Nanobody substitutions against a bacterial cyclic nucleotide-binding domain-containing protein

The target is a bacterial cyclic nucleotide-binding domain-containing protein.

Target sequence: MKLQTSLDSQNLNSEKRPWGSFKEIYKNELINVKVIKVNPKSKLSLQSHKKREEHWIIEQGYARVTLNKEKIYLEKGQQVHIPQGAIHRLENTHHTDQLVVIEIQQGSYFGEDDITRYEDDYNRA

Starting nanobody, numbered sequentially along the chain: QVQLQESGGGLVQAGGSLRLSCAASGTTFSRNSMGWYRQAPGKEREFVAAISRSGYTYYADSVKGRFTISRDNAKNTVYLQMNSLKPEDTAVYYCAVLRAIAITTSRVDYWGQGTQVTVSS

A model of the two together, with the target as the first chain:
Amino acid sequence: MKLQTSLDSQNLNSEKRPWGSFKEIYKNELINVKVIKVNPKSKLSLQSHKKREEHWIIEQGYARVTLNKEKIYLEKGQQVHIPQGAIHRLENTHHTDQLVVIEIQQGSYFGEDDITRYEDDYNRA
Amino acid sequence: QVQLQESGGGLVQAGGSLRLSCAASGTTFSRNSMGWYRQAPGKEREFVAAISRSGYTYYADSVKGRFTISRDNAKNTVYLQMNSLKPEDTAVYYCAVLRAIAITTSRVDYWGQGTQVTVSS
Repeated sequence: MKLQTSLDSQNLNSEKRPWGSFKEIYKNELINVKVIKVNPKSKLSLQSHKKREEHWIIEQGYARVTLNKEKIYLEKGQQVHIPQGAIHRLENTHHTDQLVVIEIQQGSYFGEDDITRYEDDYNRA
Repeated sequence: QVQLQESGGGLVQAGGSLRLSCAASGTTFSRNSMGWYRQAPGKEREFVAAISRSGYTYYADSVKGRFTISRDNAKNTVYLQMNSLKPEDTAVYYCAVLRAIAITTSRVDYWGQGTQVTVSS
């Protein structure tokens, strides 16, 4: 079901990925809100973006978050702020539980072509 | 006012064991993640172990398999069982209330006073 809460909402996207999926649930010129689902033992790319910041709220499961040089462990009800330009990664290190994150993006541009990925460039994991 | 009182430190021979306790007051203990950090002379305070609100545990690589963190919410107490102690474990051990579990000190809300652990060779 598509959530439409105001006249400012734009077309909403959802996509499957090797690590899980995401679904946009609200979007306008100021903000983009996604539900991100991460399979057990799966992780997103290590990345940064220049034109937005992000707020991650853990809805379900357990997350290991890389934020620049820091690793942060979060569970349901906890949150982390990803400043504009910060190098970050979302990981589900749990063997069986799904990770569900509400991601709130704020900034000037939300396109995926603003994403710089470092996964292969950081052959340190 | 949050207060953390550590106990159980002392002098022990290498290979021995100690159990640290940390009693918390002035907070809703069951709603907080708890951790142990340590500081050797001349070094920065470093992460040892943490336990989340839901009981999930995390350990520094240097203590995995030797140390066990646990909590007793009825007693508002977090514990650190330290086995197979080595001279390099010598430090002041600090109990901490955590905003989030991290290997740095950036997510610590409150610190205890510390308890000395000395491991002789």

All structures here are modeled, and every effect on binding is a prediction rather than a measurement.

The first mutant, S33Y/S52H, is predicted to impair binding severely. In the starting nanobody, S33 in CDR1 only grazes target Q78, while S52 in CDR2 hydrogen bonds to target E75. The mutant cannot be placed on the target with confidence, so its contacts are unknown. A ring may be too bulky in place of one or both serines, but the two effects cannot be separated. The starting design is retained.

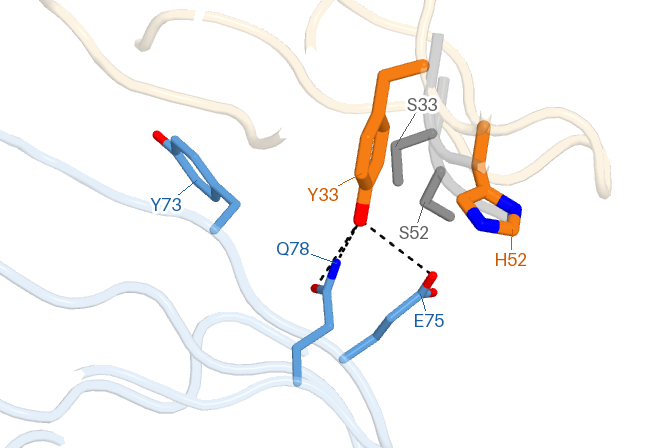
S33Y/S52H near target Y73, E75 and Q78, with old side chains in gray, new ones in orange and target residues in blue. Only one of the repeated predictions is pictured each time, with dashes for its possible hydrogen bonds; the text counts only contacts that most of the models share.

I103T, in CDR3, is predicted to improve binding. The isoleucine has only marginal contact with K71, in a target strand. The threonine rests against K71, pairs with it backbone to backbone and makes a further hydrogen bond to its main chain. Nanobody R107 also gains contact with target I72. A small side chain with a hydroxyl plausibly suits the polar backbone along this strand. This mutant becomes the best design so far.

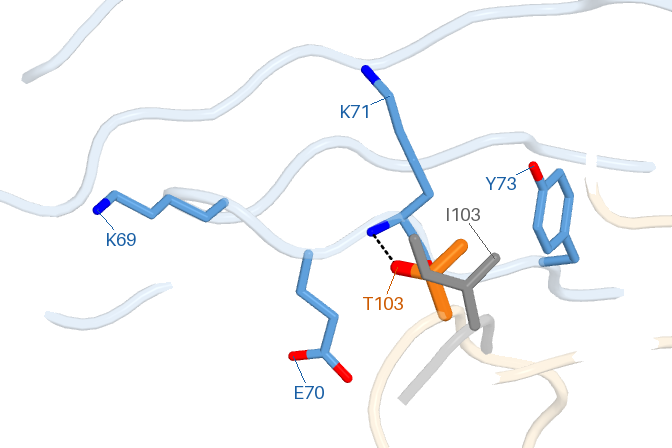
I103T beside target K69, E70, K71 and Y73.

With A100V/A102S added in CDR3, computed binding goes up. Nanobody A100 only brushes target I72, L74 and Q78, whereas the larger valine makes hydrophobic contact with L74. At position 102, alanine lies against target E70 and I72, and serine keeps the E70 contact while adding a hydrogen bond to it. Nanobody S106 loses its own hydrogen bond to E70. Either substitution could account for the gain, and both are carried forward.

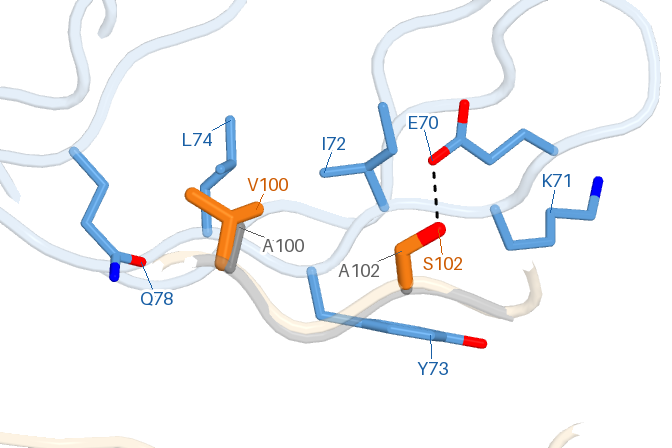
A100V/A102S with target E70, K71, I72, Y73, L74 and Q78.

S54H/R107N is expected to hurt badly compared with the best design so far. In CDR2, H54 still hydrogen bonds to target E75 but lacks the backbone hydrogen bond that S54 makes to it. In CDR3, R107 forms a salt bridge with target E70 and leans on E70 and I72, while the shorter, neutral asparagine scarcely reaches E70. Nanobody R53 and V100 also lose their packing against target Q78 and L74, respectively. Losses at both glutamates probably contribute, and neither substitution is kept.

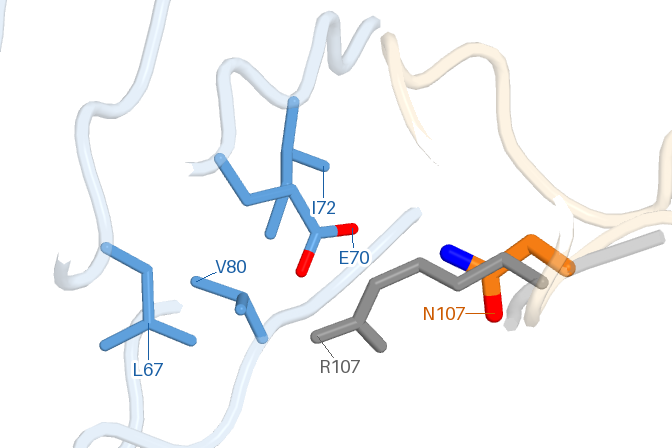
R107N with target L67, E70, I72 and V80.

T103V is computed to be unfavorable. Valine has nearly the shape of threonine and preserves both the packing and the backbone pairing with target K71. It has no hydroxyl, however, and the additional hydrogen bond to the K71 main chain disappears. Nanobody S102 picks up a bond to that main chain, apparently without making up the difference. The comparison suggests that the hydroxyl itself matters, and T103 stays.

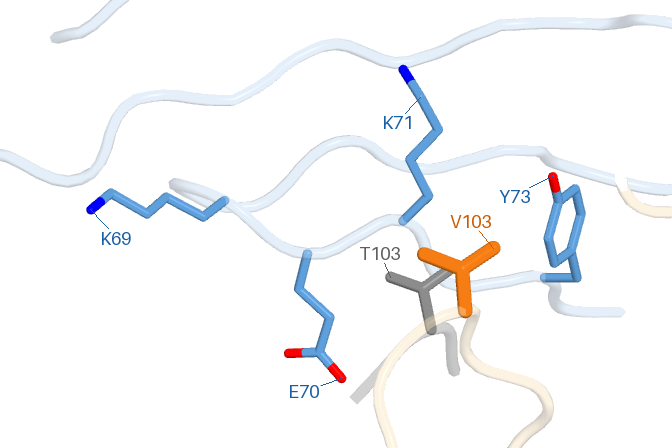
T103V beside target K69, E70, K71 and Y73.

The mutant Y56R/L98A/T104S is predicted to be advantageous. In the best design so far, Y56 in CDR2 lies against target Y62 and the loop residue H94, and hydrogen bonds to H94. Arginine retains only the Y62 contact. In CDR3, position 98 has no lasting contact with the target as either leucine or alanine, and S104 still touches target E70 but lacks the hydrogen bond made by threonine. The contacts do not explain the gain, and no single substitution can be credited. All three join the best design so far.

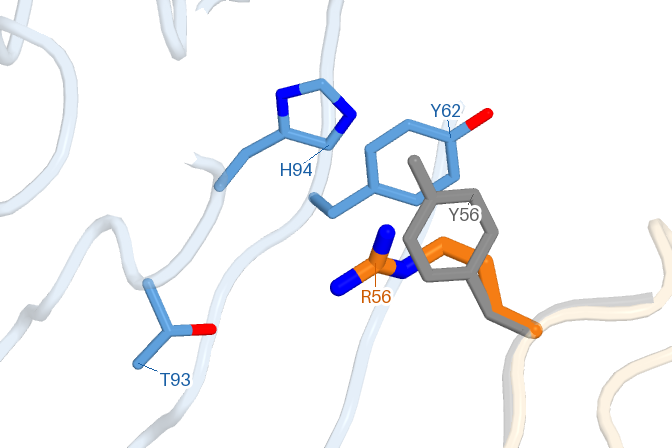
Y56R near target Y62, T93 and H94.

Computed binding goes down sharply with I101F in CDR3. Like isoleucine, phenylalanine sits against target Y73 and pairs with its backbone. The differences appear further along the nanobody loop, where T103 loses its packing and its additional hydrogen bond with target K71, although S102 gains contact with target I72. The aromatic ring may be too large for the loop to lie comfortably along the strand. I101 is retained.

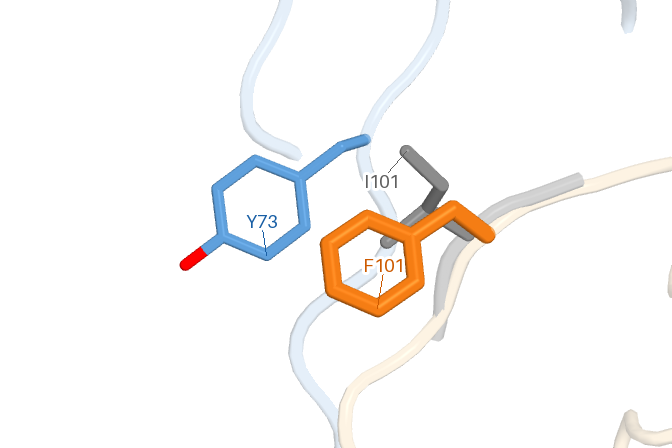
I101F next to target Y73.

S54N/Y58W, both in CDR2, is predicted to impair binding. Tryptophan extends the contact at position 58 from target Y73 alone to Y62 as well. Asparagine, like histidine before it, keeps a hydrogen bond to target E75 but loses the one from the backbone of position 54. Nanobody R53 also loses its hydrogen bond to the main chain of target K76. The broader aromatic contact may be outweighed by these polar losses, though neither substitution is tested alone. The pair is set aside.

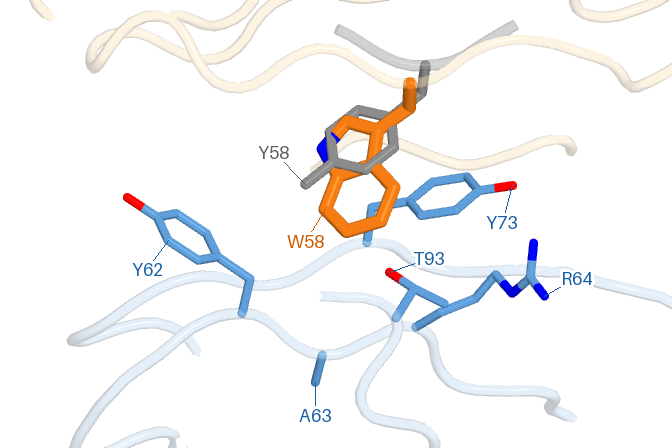
Y58W with target Y62, A63, R64, Y73 and T93.

S102A/T103V is predicted to be very damaging. With both hydroxyls removed, the nanobody loses the hydrogen bond from position 102 to target E70, along with bonds from both positions to the main chain of target K71. A102 rests on target I72 instead, and V103 keeps its packing and backbone pairing with K71. Nanobody S104 and R107 also stop packing against E70. The penalty exceeds that of T103V alone in an earlier background, which suggests that S102 contributes in its own right. Neither substitution is adopted.

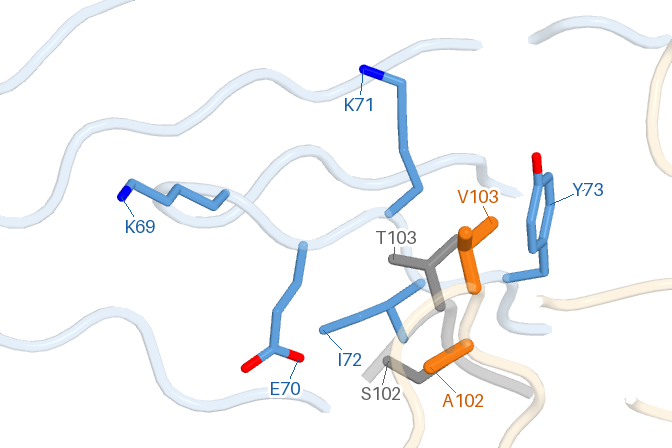
S102A/T103V along target K69, E70, K71, I72 and Y73.

R56L/I101V leaves computed binding about unchanged. Leucine lies against target Y62 as arginine does, and valine preserves the packing and backbone pairing with target Y73. Position 56 therefore seems not to need a positive charge, perhaps because an aliphatic chain is enough to meet the tyrosine ring. With no clear gain, the best design so far keeps R56 and I101.

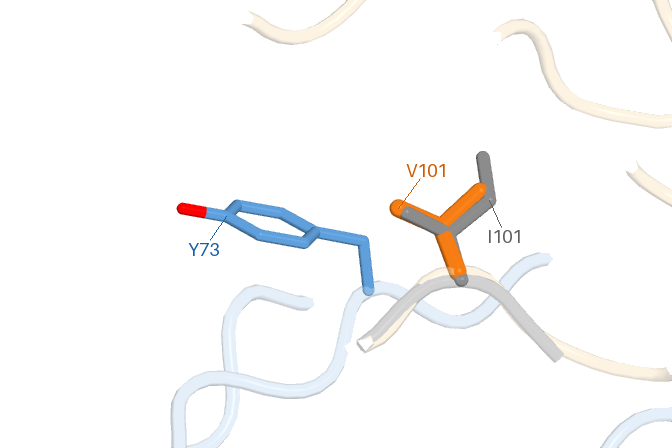
I101V next to target Y73.

The combination S54T/Y58R/S102G is computed to be highly unfavorable. T54 hydrogen bonds to target E75, but as with the other replacements for this serine, the backbone bond is missing. R58 maintains contact with target Y73. G102 gives up the serine's hydrogen bonds to target E70 and K71 and only skims the strand, while nanobody S104 gains a hydrogen bond to E70. The lost bonds and the flexibility of glycine are plausible causes, although a cost from R58 cannot be excluded. The mutant is dropped.

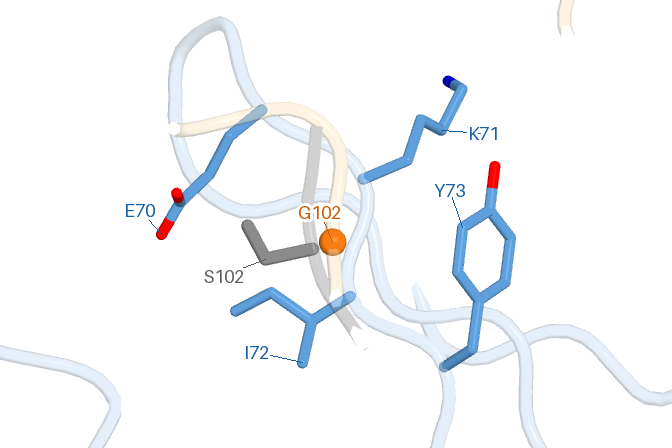
S102G with target E70, K71, I72 and Y73.

R107S is expected to hurt. Serine makes no persistent contact with the target, so the salt bridge to target E70 and the packing against E70 and I72 all disappear. Because this substitution comes alone, it supports the inference that the length and charge of arginine are useful here. R107 remains in place.

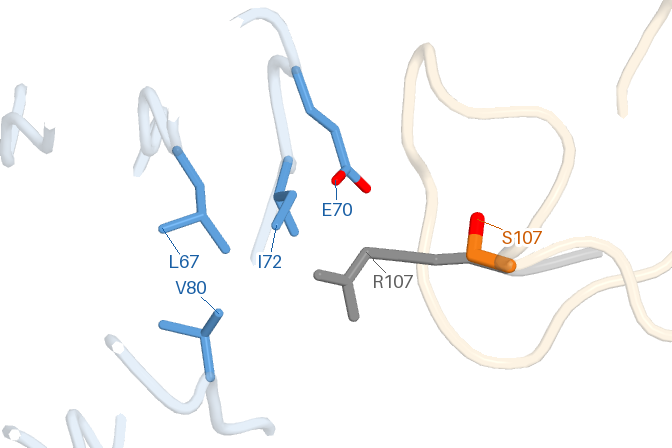
R107S with target L67, E70, I72 and V80.

For I101W, computed binding goes down steeply. Tryptophan still contacts target Y73 and pairs with its backbone, so the contacts do not account for the drop. Taken with I101F, the result suggests that this position accommodates large aromatic side chains poorly. The substitution is not kept.

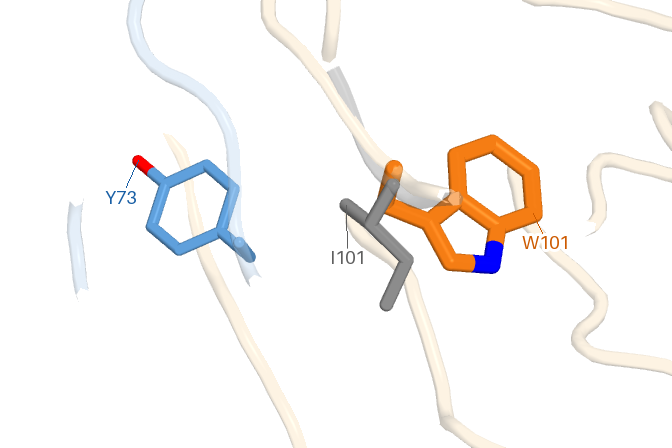
I101W next to target Y73.

S52E/I101P/S102T is predicted to impair binding greatly. E52 replaces a hydrogen bond to target E75 with a negative charge pressed against that same glutamate. Next door, nanobody R53 loses both its salt bridge to E75 and its hydrogen bond to the backbone of target K76. P101 retains the contacts with target Y73, while T102 bonds to the main chain of target K71 but no longer to E70. Nanobody S104 gains a hydrogen bond to E70, and the backbone of nanobody R99 loses its bond to target Q78. Charge repulsion is a likely contributor, though its share cannot be isolated. None of the three is carried forward.

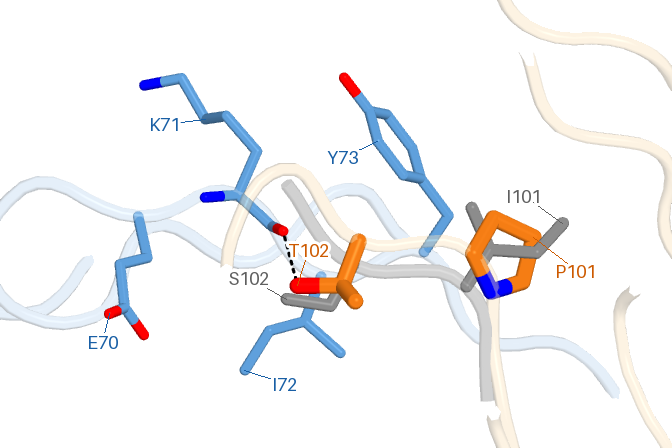
I101P/S102T with target E70, K71, I72 and Y73.

On its own, I101V is predicted to be tolerated, with essentially no change in binding. Valine keeps the backbone pairing and side-chain contact with target Y73. Both residues are aliphatic and branched at the beta carbon, and the extra carbon of isoleucine appears to add little. The best design so far stays as it is.

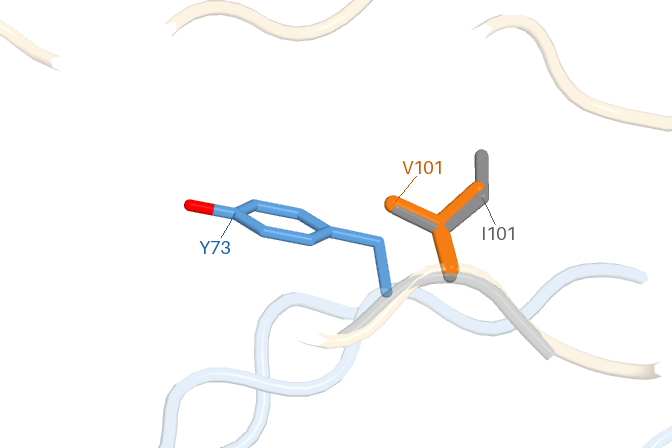
I101V alongside target Y73.

The best design overall is Y56R/L98A/A100V/A102S/I103T/T104S. It is predicted to bind far better than the starting nanobody, and its interface is modeled with confidence.

Final sequence: QVQLQESGGGLVQAGGSLRLSCAASGTTFSRNSMGWYRQAPGKEREFVAAISRSGRTYYADSVKGRFTISRDNAKNTVYLQMNSLKPEDTAVYYCAVARVISTSTSRVDYWGQGTQVTVSS

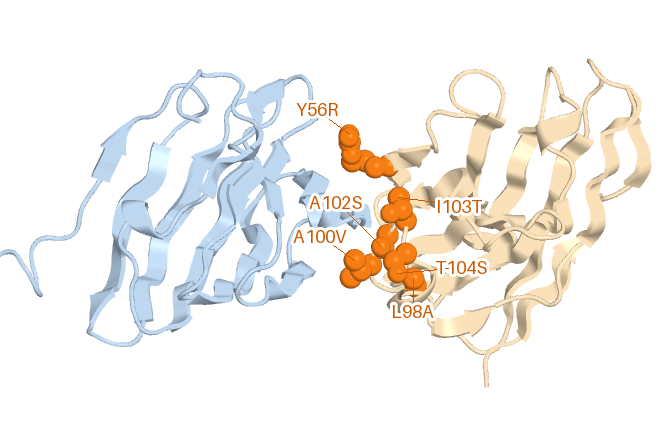
The whole final complex, with the target in pale blue, the nanobody in pale orange and the side chains that differ from the start as orange spheres.

The predictions favor a binder whose CDR3 lies along the target strand from E70 to L74, with binder positions 101 and 103 pairing with the backbones of target Y73 and K71. Position 101 does best with isoleucine or valine. Positions 102 and 103 favor small hydroxyl side chains, with S102 bonding to target E70 and both S102 and T103 bonding to the K71 main chain. A long, positive arginine at 107 meets target E70 and I72. Binder V100 adds packing against target L74 and Q78, although its benefit is not isolated, and the backbone of R99 bonds to Q78.

In CDR2, the predictions favor S52, R53 and S54 gathered around target E75, with the serines supplying hydrogen bonds and the arginine a salt bridge. Binder Y58 rests on target Y73, and position 56 appears able to meet target Y62 with either arginine or leucine. The clearest things to avoid are a large aromatic residue at 101, removal of the hydroxyl at 103 and a short, neutral residue at 107. Combined mutants also argue against larger residues at 52 or 54, replacement of S102 and a negative charge beside target E75.